# A minibinder on the helical face of an iron chaperone

The binder covers a mostly helical surface of a Bacillota iron chaperone, where nonpolar side chains lie among polar and charged ones, beside a loop and a strand. The binder itself has 74 residues and two helices.

Target sequence: MMETLEEYVAIIPDAQQRTKFLMLCQWVSETFPELQLRFGWRQPMFTHHGTFILGLKQTKKYITVSPEVAAMKQFTARLDAIGYAHTDNTFRIGWQEIVDYELLQAIIQFNMEDKANCTTFWRAKPSKT

Starting binder: QSLAQILSRLYQRLEILILKLYKVRNKIRSPNISPEERRRLIRAYRSIRRRIQKVEIFIFIFRKEYREAQKEQQ

In silico complex, binder last:
């Protein structure tokens, strides 16, 4: 459906929001040139050697950042300190909120290091039993 | 032209440049390009990146100046 960054951001009607989303994508690509941008699950995803590192998704009110549950657990205190709304598996950056690039850099670096030997796209889900 | 119009033009230019940079980035990663073509694309990449940086600086300065200009009429 959407297979390019151009096609994806075209669904964002506000020009400033489109640009903010693109600036975030560009920052990730410049800071981590080893990541590859792919499109799956109707959103851009940054991957490293075929493993998922970070997902970004636009919504009407915010950008949803998806770094997997393990990263969410590791960074909960910093997410609380900056005031980003979050769930167990994602956090949100409002369109009017400042992007904390130091936090994003730490999250991405954590995932790249933690998944260095990962051979699957996702981390294995924790067993409930 | 209004602040909104000026910022809209700057955001539009930045959008175009970032999307072009992604197209160049993808071409650099293509397995079938020659080393000479890759070097040419890397030069283009660096040129576009410099233009992006300039536009980002203008957007930052211009937004800050409008808030300050309300108190200082020059």
């Amino acid at each position: 459906m959407m297979e390019t960054l151009e096609e994806y951001v075209a669904i964002i009607p506000d020009a400033q929001q489109r640009t903010k989303f693109l600036m975030l994508c560009q920052w990730v690509s410049e800071t981590f040139p080893e990541l590859q941008l792919r499109f799956g699950w109707r959103q851009p995803m940054f991957t490293h050697h075929g493993t998922f590192i970070l997902g970004l998704k636009q919504t009407k009110k915010y950008i949803t950042v998806s770094p997997e549950v393990a990263a969410m657990k590791q960074f909960t205190a910093r997410l609380d300190a900056i005031g980003y709304a979050h769930t167990d598996n994602t956090f949100r950056i409002g369109w009017q909120e400042i992007v904390d690039y130091e936090l994003l850099q730490a999250i991405i670096q954590f995932n790249m290091e933690d998944k260095a030997n990962c051979t699957t796209f996702w981390r294995a889900k924790p067993s409930k039993t | 032209q209004s602040l909104a119009q000026i910022l809209s033009r700057l955001y539009q230019r930045l959008e175009i440049l970032i999307l072009k940079l992604y197209k160049v980035r993808n071409k650099i990663r293509s397995p079938n390009i020659s080393p000479e073509e890759r070097r040419r694309l890397i030069r283009a990449y660096r040129s576009i990146r410099r233009r992006i940086q300039k536009v980002e600086i203008f957007i930052f300065i211009f937004r800050k100046e409008y808030r300050e200009a309300q108190k200082e009429q020059q």

All structures and binding changes here are computational predictions, not experimental observations. Each mutant carries replacements in the binder and is compared with the template, the best design so far.

## Helix 1 along the target's helices

The mutant p.Glu15Asp + p.Ile48Val is predicted to diminish binding greatly. In the template, Glu15 forms a salt bridge with target Arg18 and lies against target Leu22. The mutant docks differently, its shorter Asp15 meeting target Lys20 and Val99. Binder position 48 makes no lasting contact in either design.

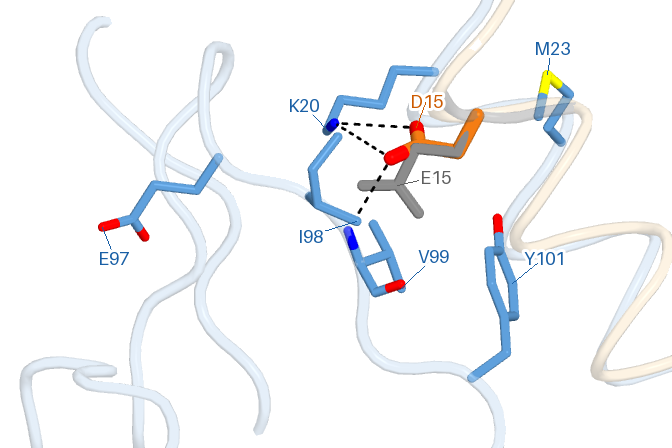
Replacement p.Glu15Asp, with the old binder overlaid on the mutant's pose: old side chain gray, new one orange, and target residues, including Lys20 and Val99, blue. Throughout, dashed lines are the polar contacts of just the one model drawn; the text counts only contacts that most of the models share.

With p.Gln12Asn + p.Ser34Gly, predicted binding is essentially unchanged. Neither original residue engages the target steadily. The new Asn12 only grazes target Ala15, and Gly34, in the binder's loop, gains no contact.

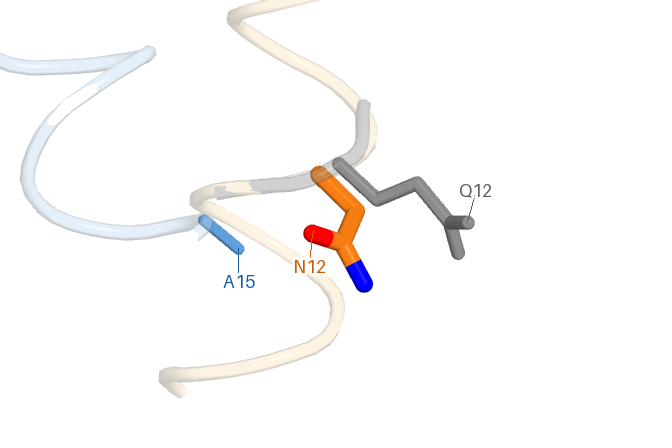
Replacement p.Gln12Asn beside target Ala15.

The pair p.Tyr22Phe + p.Ile52Leu is predicted to boost binding and becomes the template. Binder Phe22 keeps the ring's packing against target Leu5, Cys25, Gln26, Ser29 and Leu37, but gives up tyrosine's hydrogen bonds. On helix 2, Leu52 gains contact with target Gln26, while binder Tyr11 loses its backbone hydrogen bond to target Thr19. The partly nonpolar pocket may suit a ring without a hydroxyl, though either replacement could supply the gain.

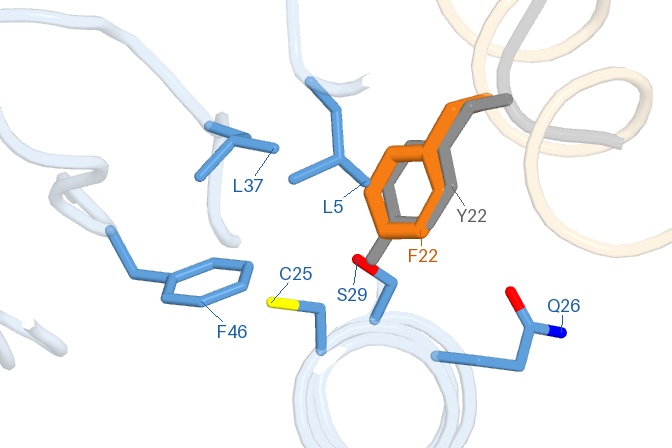
Replacement p.Tyr22Phe among target Leu5, Cys25, Gln26, Ser29 and Leu37.

Combining p.Glu15Asp + p.Arg29Lys is predicted to diminish binding sharply. The template's Glu15 pairs with target Arg18, and its Arg29 hydrogen-bonds to the target backbone at Pro33 and Leu35. Both replacements keep the charge but shorten the reach. The mutant cannot be placed reliably, so its contacts are unknown.

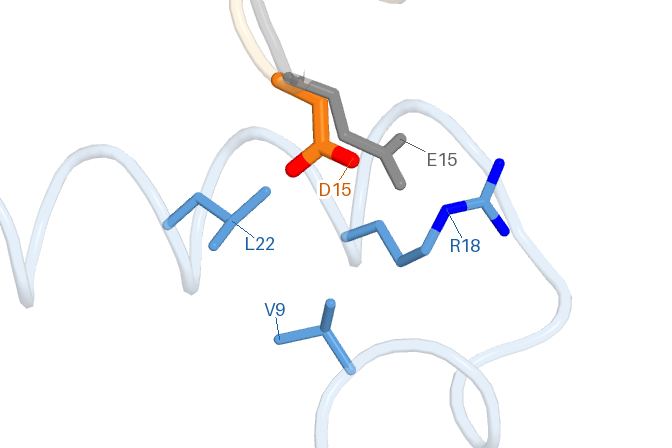
Replacement p.Glu15Asp overlaid on the template's pose, near target Arg18 and Leu22.

## The nonpolar core and the neighboring loop

For p.Leu14His + p.Arg25Gln, the prediction is greatly diminished binding. Binder His14 still lies against target Thr19 and Met23, but is more polar than leucine. Binder Gln25 keeps the hydrogen bond to target Gln26 while losing the salt bridge to Glu30, and binder Leu19 and Arg29 also shed contacts. Added polarity, lost charge or both may be responsible.

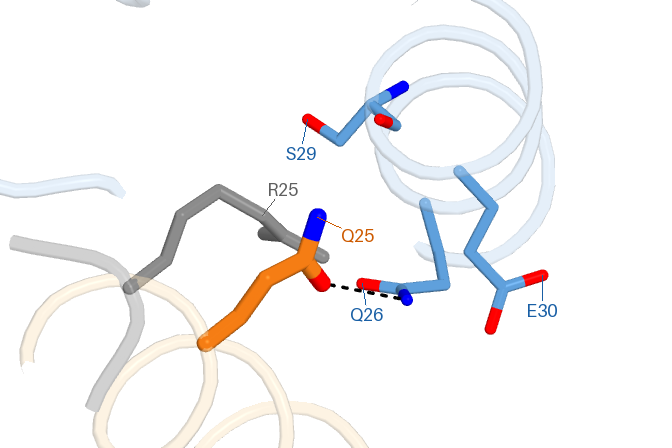
Replacement p.Arg25Gln with target Gln26, Ser29 and Glu30.

The mutant p.Tyr11Ile + p.Phe22Met is expected to diminish binding severely. It removes one ring from target Thr19 and another from the pocket lined by target Leu5 and Leu37, and no dependable binding arrangement emerges. Flexible methionine may fill that pocket less well, but its effect is not isolated.

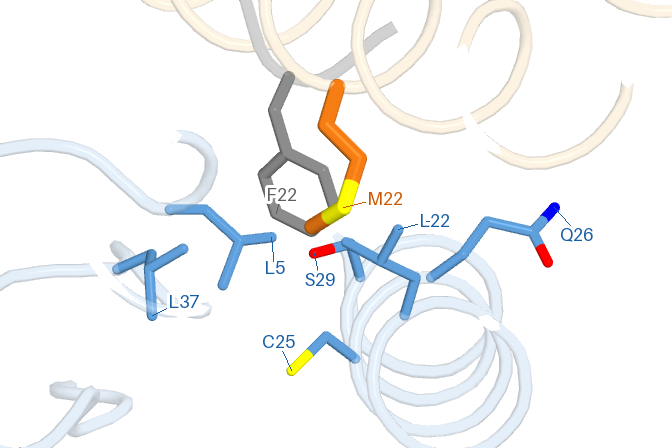
Replacement p.Phe22Met with target Leu5, Cys25 and Leu37.

Predicted binding holds steady with p.Arg29Lys + p.Glu56Val. Binder Lys29 preserves the hydrogen bonds to the target loop at Pro33 and Leu35, and Val56 rests on target Met23, which the glutamate only brushed. Lysine thus appears acceptable at position 29, although the template stays the same.

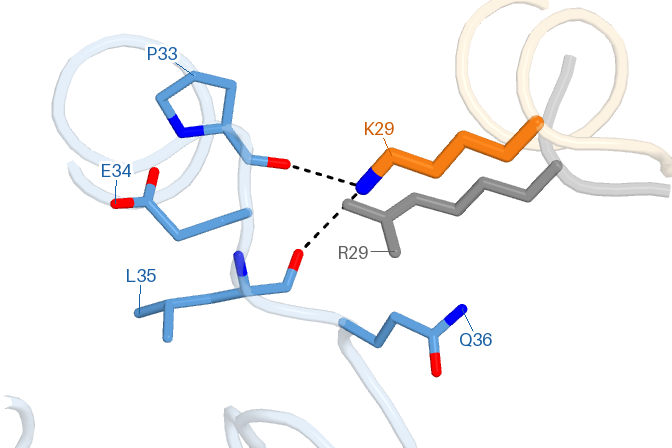
Replacement p.Arg29Lys beside target Pro33, Leu35 and Gln36.

Together, p.Ile18Leu + p.Leu19Ala + p.Lys23Ile are predicted to diminish binding greatly. In the template, Ile18 covers target Leu22, Met23 and Gln26, Leu19 covers target Leu5, Glu6 and Leu22, and Lys23 pairs with target Glu6. The mutant has no trustworthy placement, plausibly because it reshapes the nonpolar face and removes a salt bridge at once.

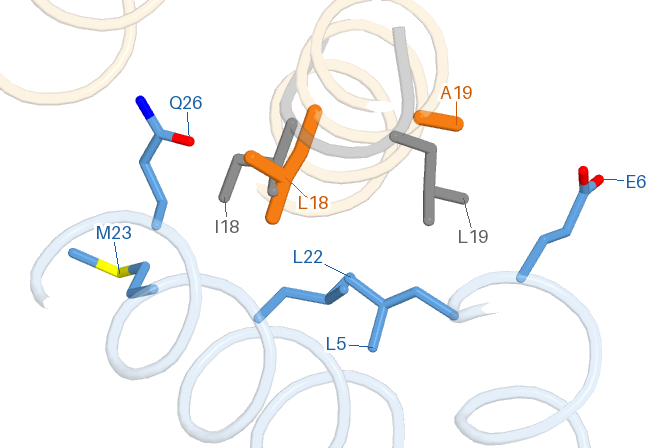
Replacements p.Ile18Leu + p.Leu19Ala overlaid on the template's pose, near target Leu5, Leu22 and Met23.

Modelling p.Glu15Tyr + p.Leu19Phe gives strongly diminished binding. Two binder residues that touched target Leu22 become bulky rings, and the acid facing target Arg18 disappears. Crowding and lost charge pairing are reasonable suspects, but the docking is too uncertain to confirm either.

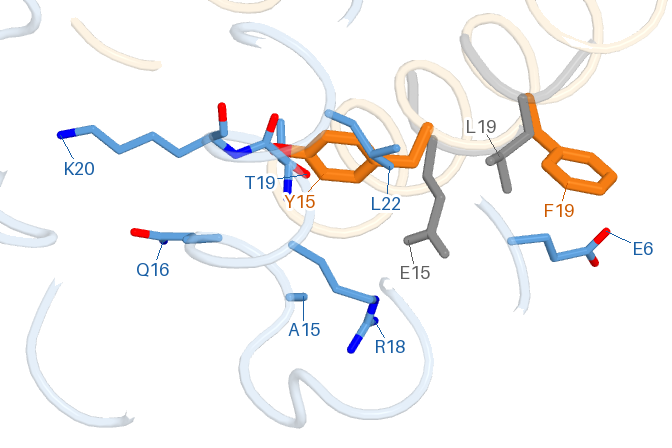
Replacements p.Glu15Tyr + p.Leu19Phe overlaid on the template's pose, near target Glu6, Arg18 and Leu22.

The pair p.Phe22Tyr + p.Arg29His leaves predicted binding about level. Binder Tyr22 retains packing only with target Leu5 and Leu37, while His29 loses the loop hydrogen bonds and just skims target Pro33. The contacts do not explain why these losses cost so little.

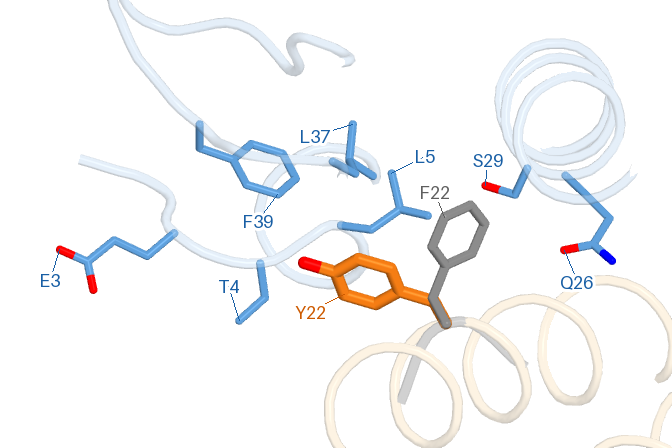
Replacement p.Phe22Tyr with target Leu5, Gln26, Ser29 and Leu37.

## The charged rim and the outward faces

The mutant p.Glu15Asp + p.Lys23Arg + p.Arg63Gln is predicted to boost binding and is carried forward as the template. Binder Asp15 trades the salt bridge with target Arg18 for a hydrogen bond to Thr19, still touching target Leu22. Binder Arg23 maintains the pairing with target Glu6, and position 63 remains off the interface. Asp15 also appears in two strongly unfavorable mutants, so its effect seems to depend on the accompanying residues.

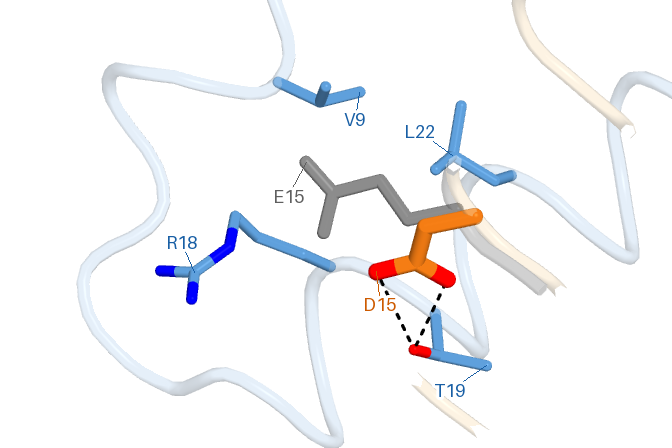
Replacement p.Glu15Asp with target Arg18, Thr19 and Leu22.

Little change in binding is predicted for p.Ile16Ala + p.Lys27Arg + p.Pro35Arg. None of these binder positions holds a stable target contact before or after, which probably explains their tolerance.

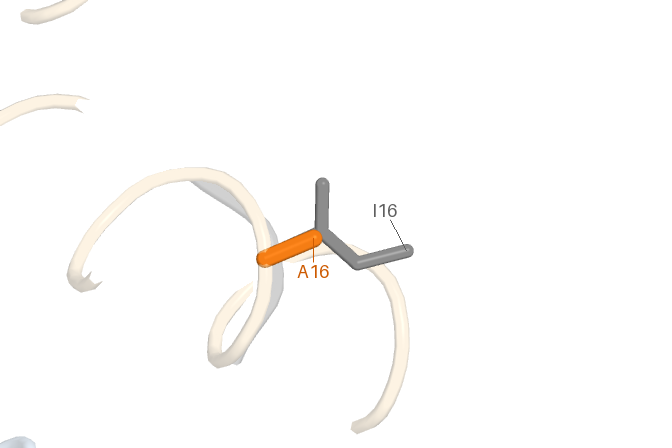
Replacement p.Ile16Ala, with no target residue near enough to draw.

## Both helices around target Gln26 and Glu30

Introducing p.Phe22Leu + p.Arg29Gln + p.Tyr45Phe is predicted to diminish binding drastically. The binder gives up its pocket ring, its positive charge beside the target loop, and the hydroxyl of a tyrosine that hydrogen-bonded to target Glu30. No reliable complex results, and the three effects cannot be separated.

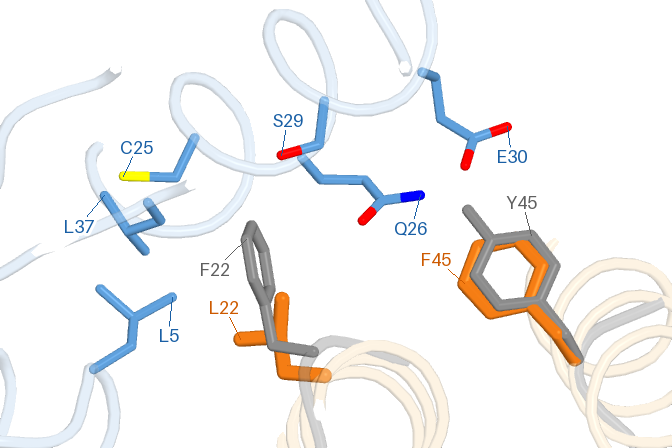
Replacements p.Phe22Leu + p.Tyr45Phe overlaid on the template's pose, near target Leu5, Glu30 and Leu37.

With p.Arg25Leu + p.Leu52Gln, computed binding is much the same. Binder Leu25 loses arginine's polar bonds to target Gln26 and Glu30, but binder Gln52 now hydrogen-bonds to that glutamine, and Asp15 gains a salt bridge with target Arg18. These changes may offset one another.

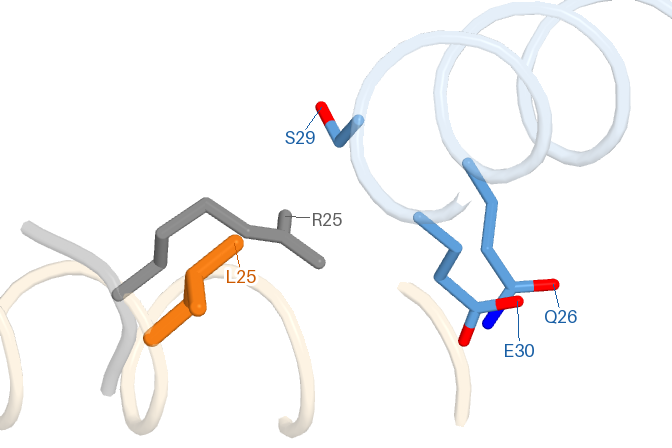
Replacement p.Arg25Leu with target Gln26, Ser29 and Glu30.

The combination p.Leu14Ala + p.Arg29Lys is predicted to boost binding, making it the template. Binder Ala14 only brushes target Met23, where leucine packed, and Lys29 scarcely reaches the target loop. Binder Arg25 and Tyr45 also lose polar bonds to target Glu30. In return, binder Tyr11 settles against target Ala15 and Gln16 and regains its backbone hydrogen bond to Thr19. A smaller residue at position 14 may let this end of the helix seat better, though neither replacement is tested alone.

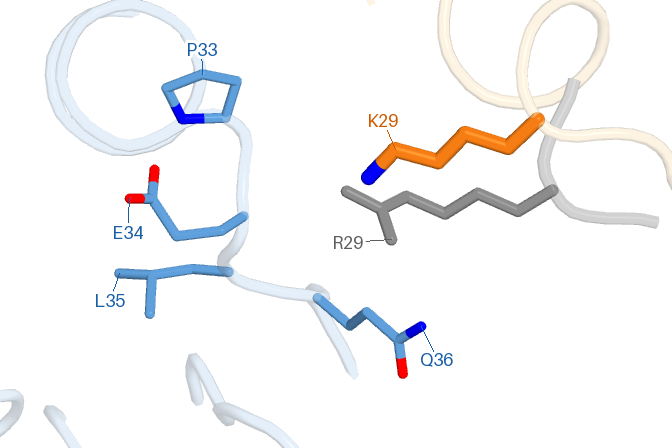
Replacement p.Arg29Lys near target Pro33, Leu35 and Gln36.

Binding is expected to stay about the same with p.Arg49Lys + p.Glu56Ile. Binder Lys49 keeps the salt bridge to target Glu30, and Ile56 lies on target Met23 as glutamate did. Each apparently does its predecessor's job, and the template is retained.

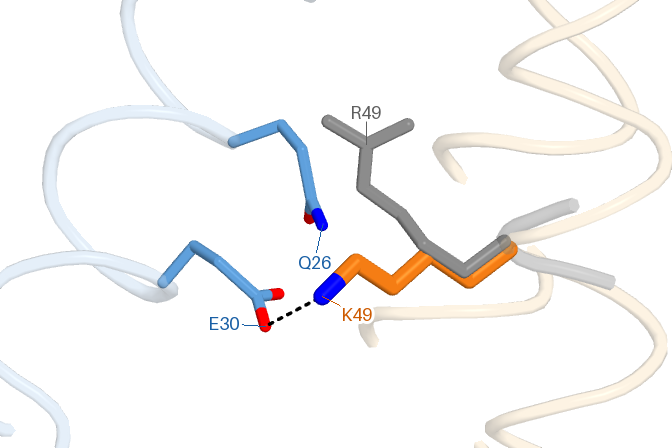
Replacement p.Arg49Lys with target Gln26 and Glu30.

## The whole interface

The best design overall carries p.Leu14Ala + p.Glu15Asp + p.Tyr22Phe + p.Lys23Arg + p.Arg29Lys + p.Ile52Leu + p.Arg63Gln. Together these are predicted to boost binding greatly over the start, with a confidently modelled interface.

Final binder: QSLAQILSRLYQRADILILKLFRVRNKIKSPNISPEERRRLIRAYRSIRRRLQKVEIFIFIFQKEYREAQKEQQ

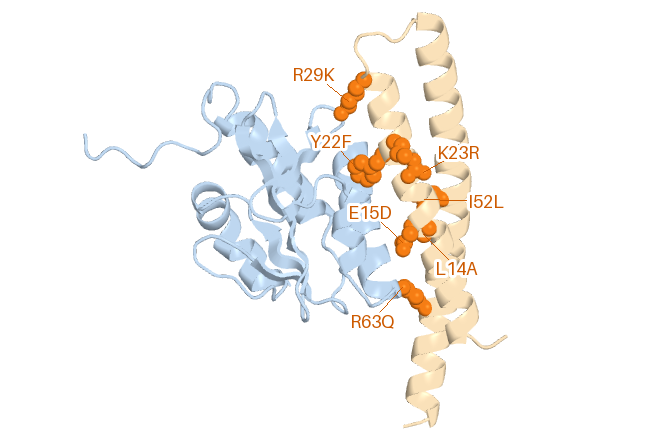
The final complex, with the target pale blue, the binder pale orange and side chains that differ from the start as orange spheres.

The predictions favor a nonpolar core on binder helix 1: an aromatic ring at position 22, phenylalanine in the best design, between target Leu5 and Leu37, supported by the aliphatic Ile18 and Leu19. Nearby, they favor binder Tyr11 against target Ala15, Gln16 and Thr19, and accommodate a small alanine at 14. An acid at binder position 15 suits target Arg18 and Thr19, though aspartate fares well only in some combinations.

In the final model, binder Leu21, Arg25 and Tyr45 surround target Gln26. Binder position 49 can pair either arginine or lysine with target Glu30, while positions 29 and 56 accept several side chains.

The predictions disfavor combinations that remove the ring at binder position 22, put rings at 15 and 19, shrink Leu19 while removing the charge at 23, or join histidine at 14 with glutamine at 25. Each warning applies to replacements made together, not to any one alone.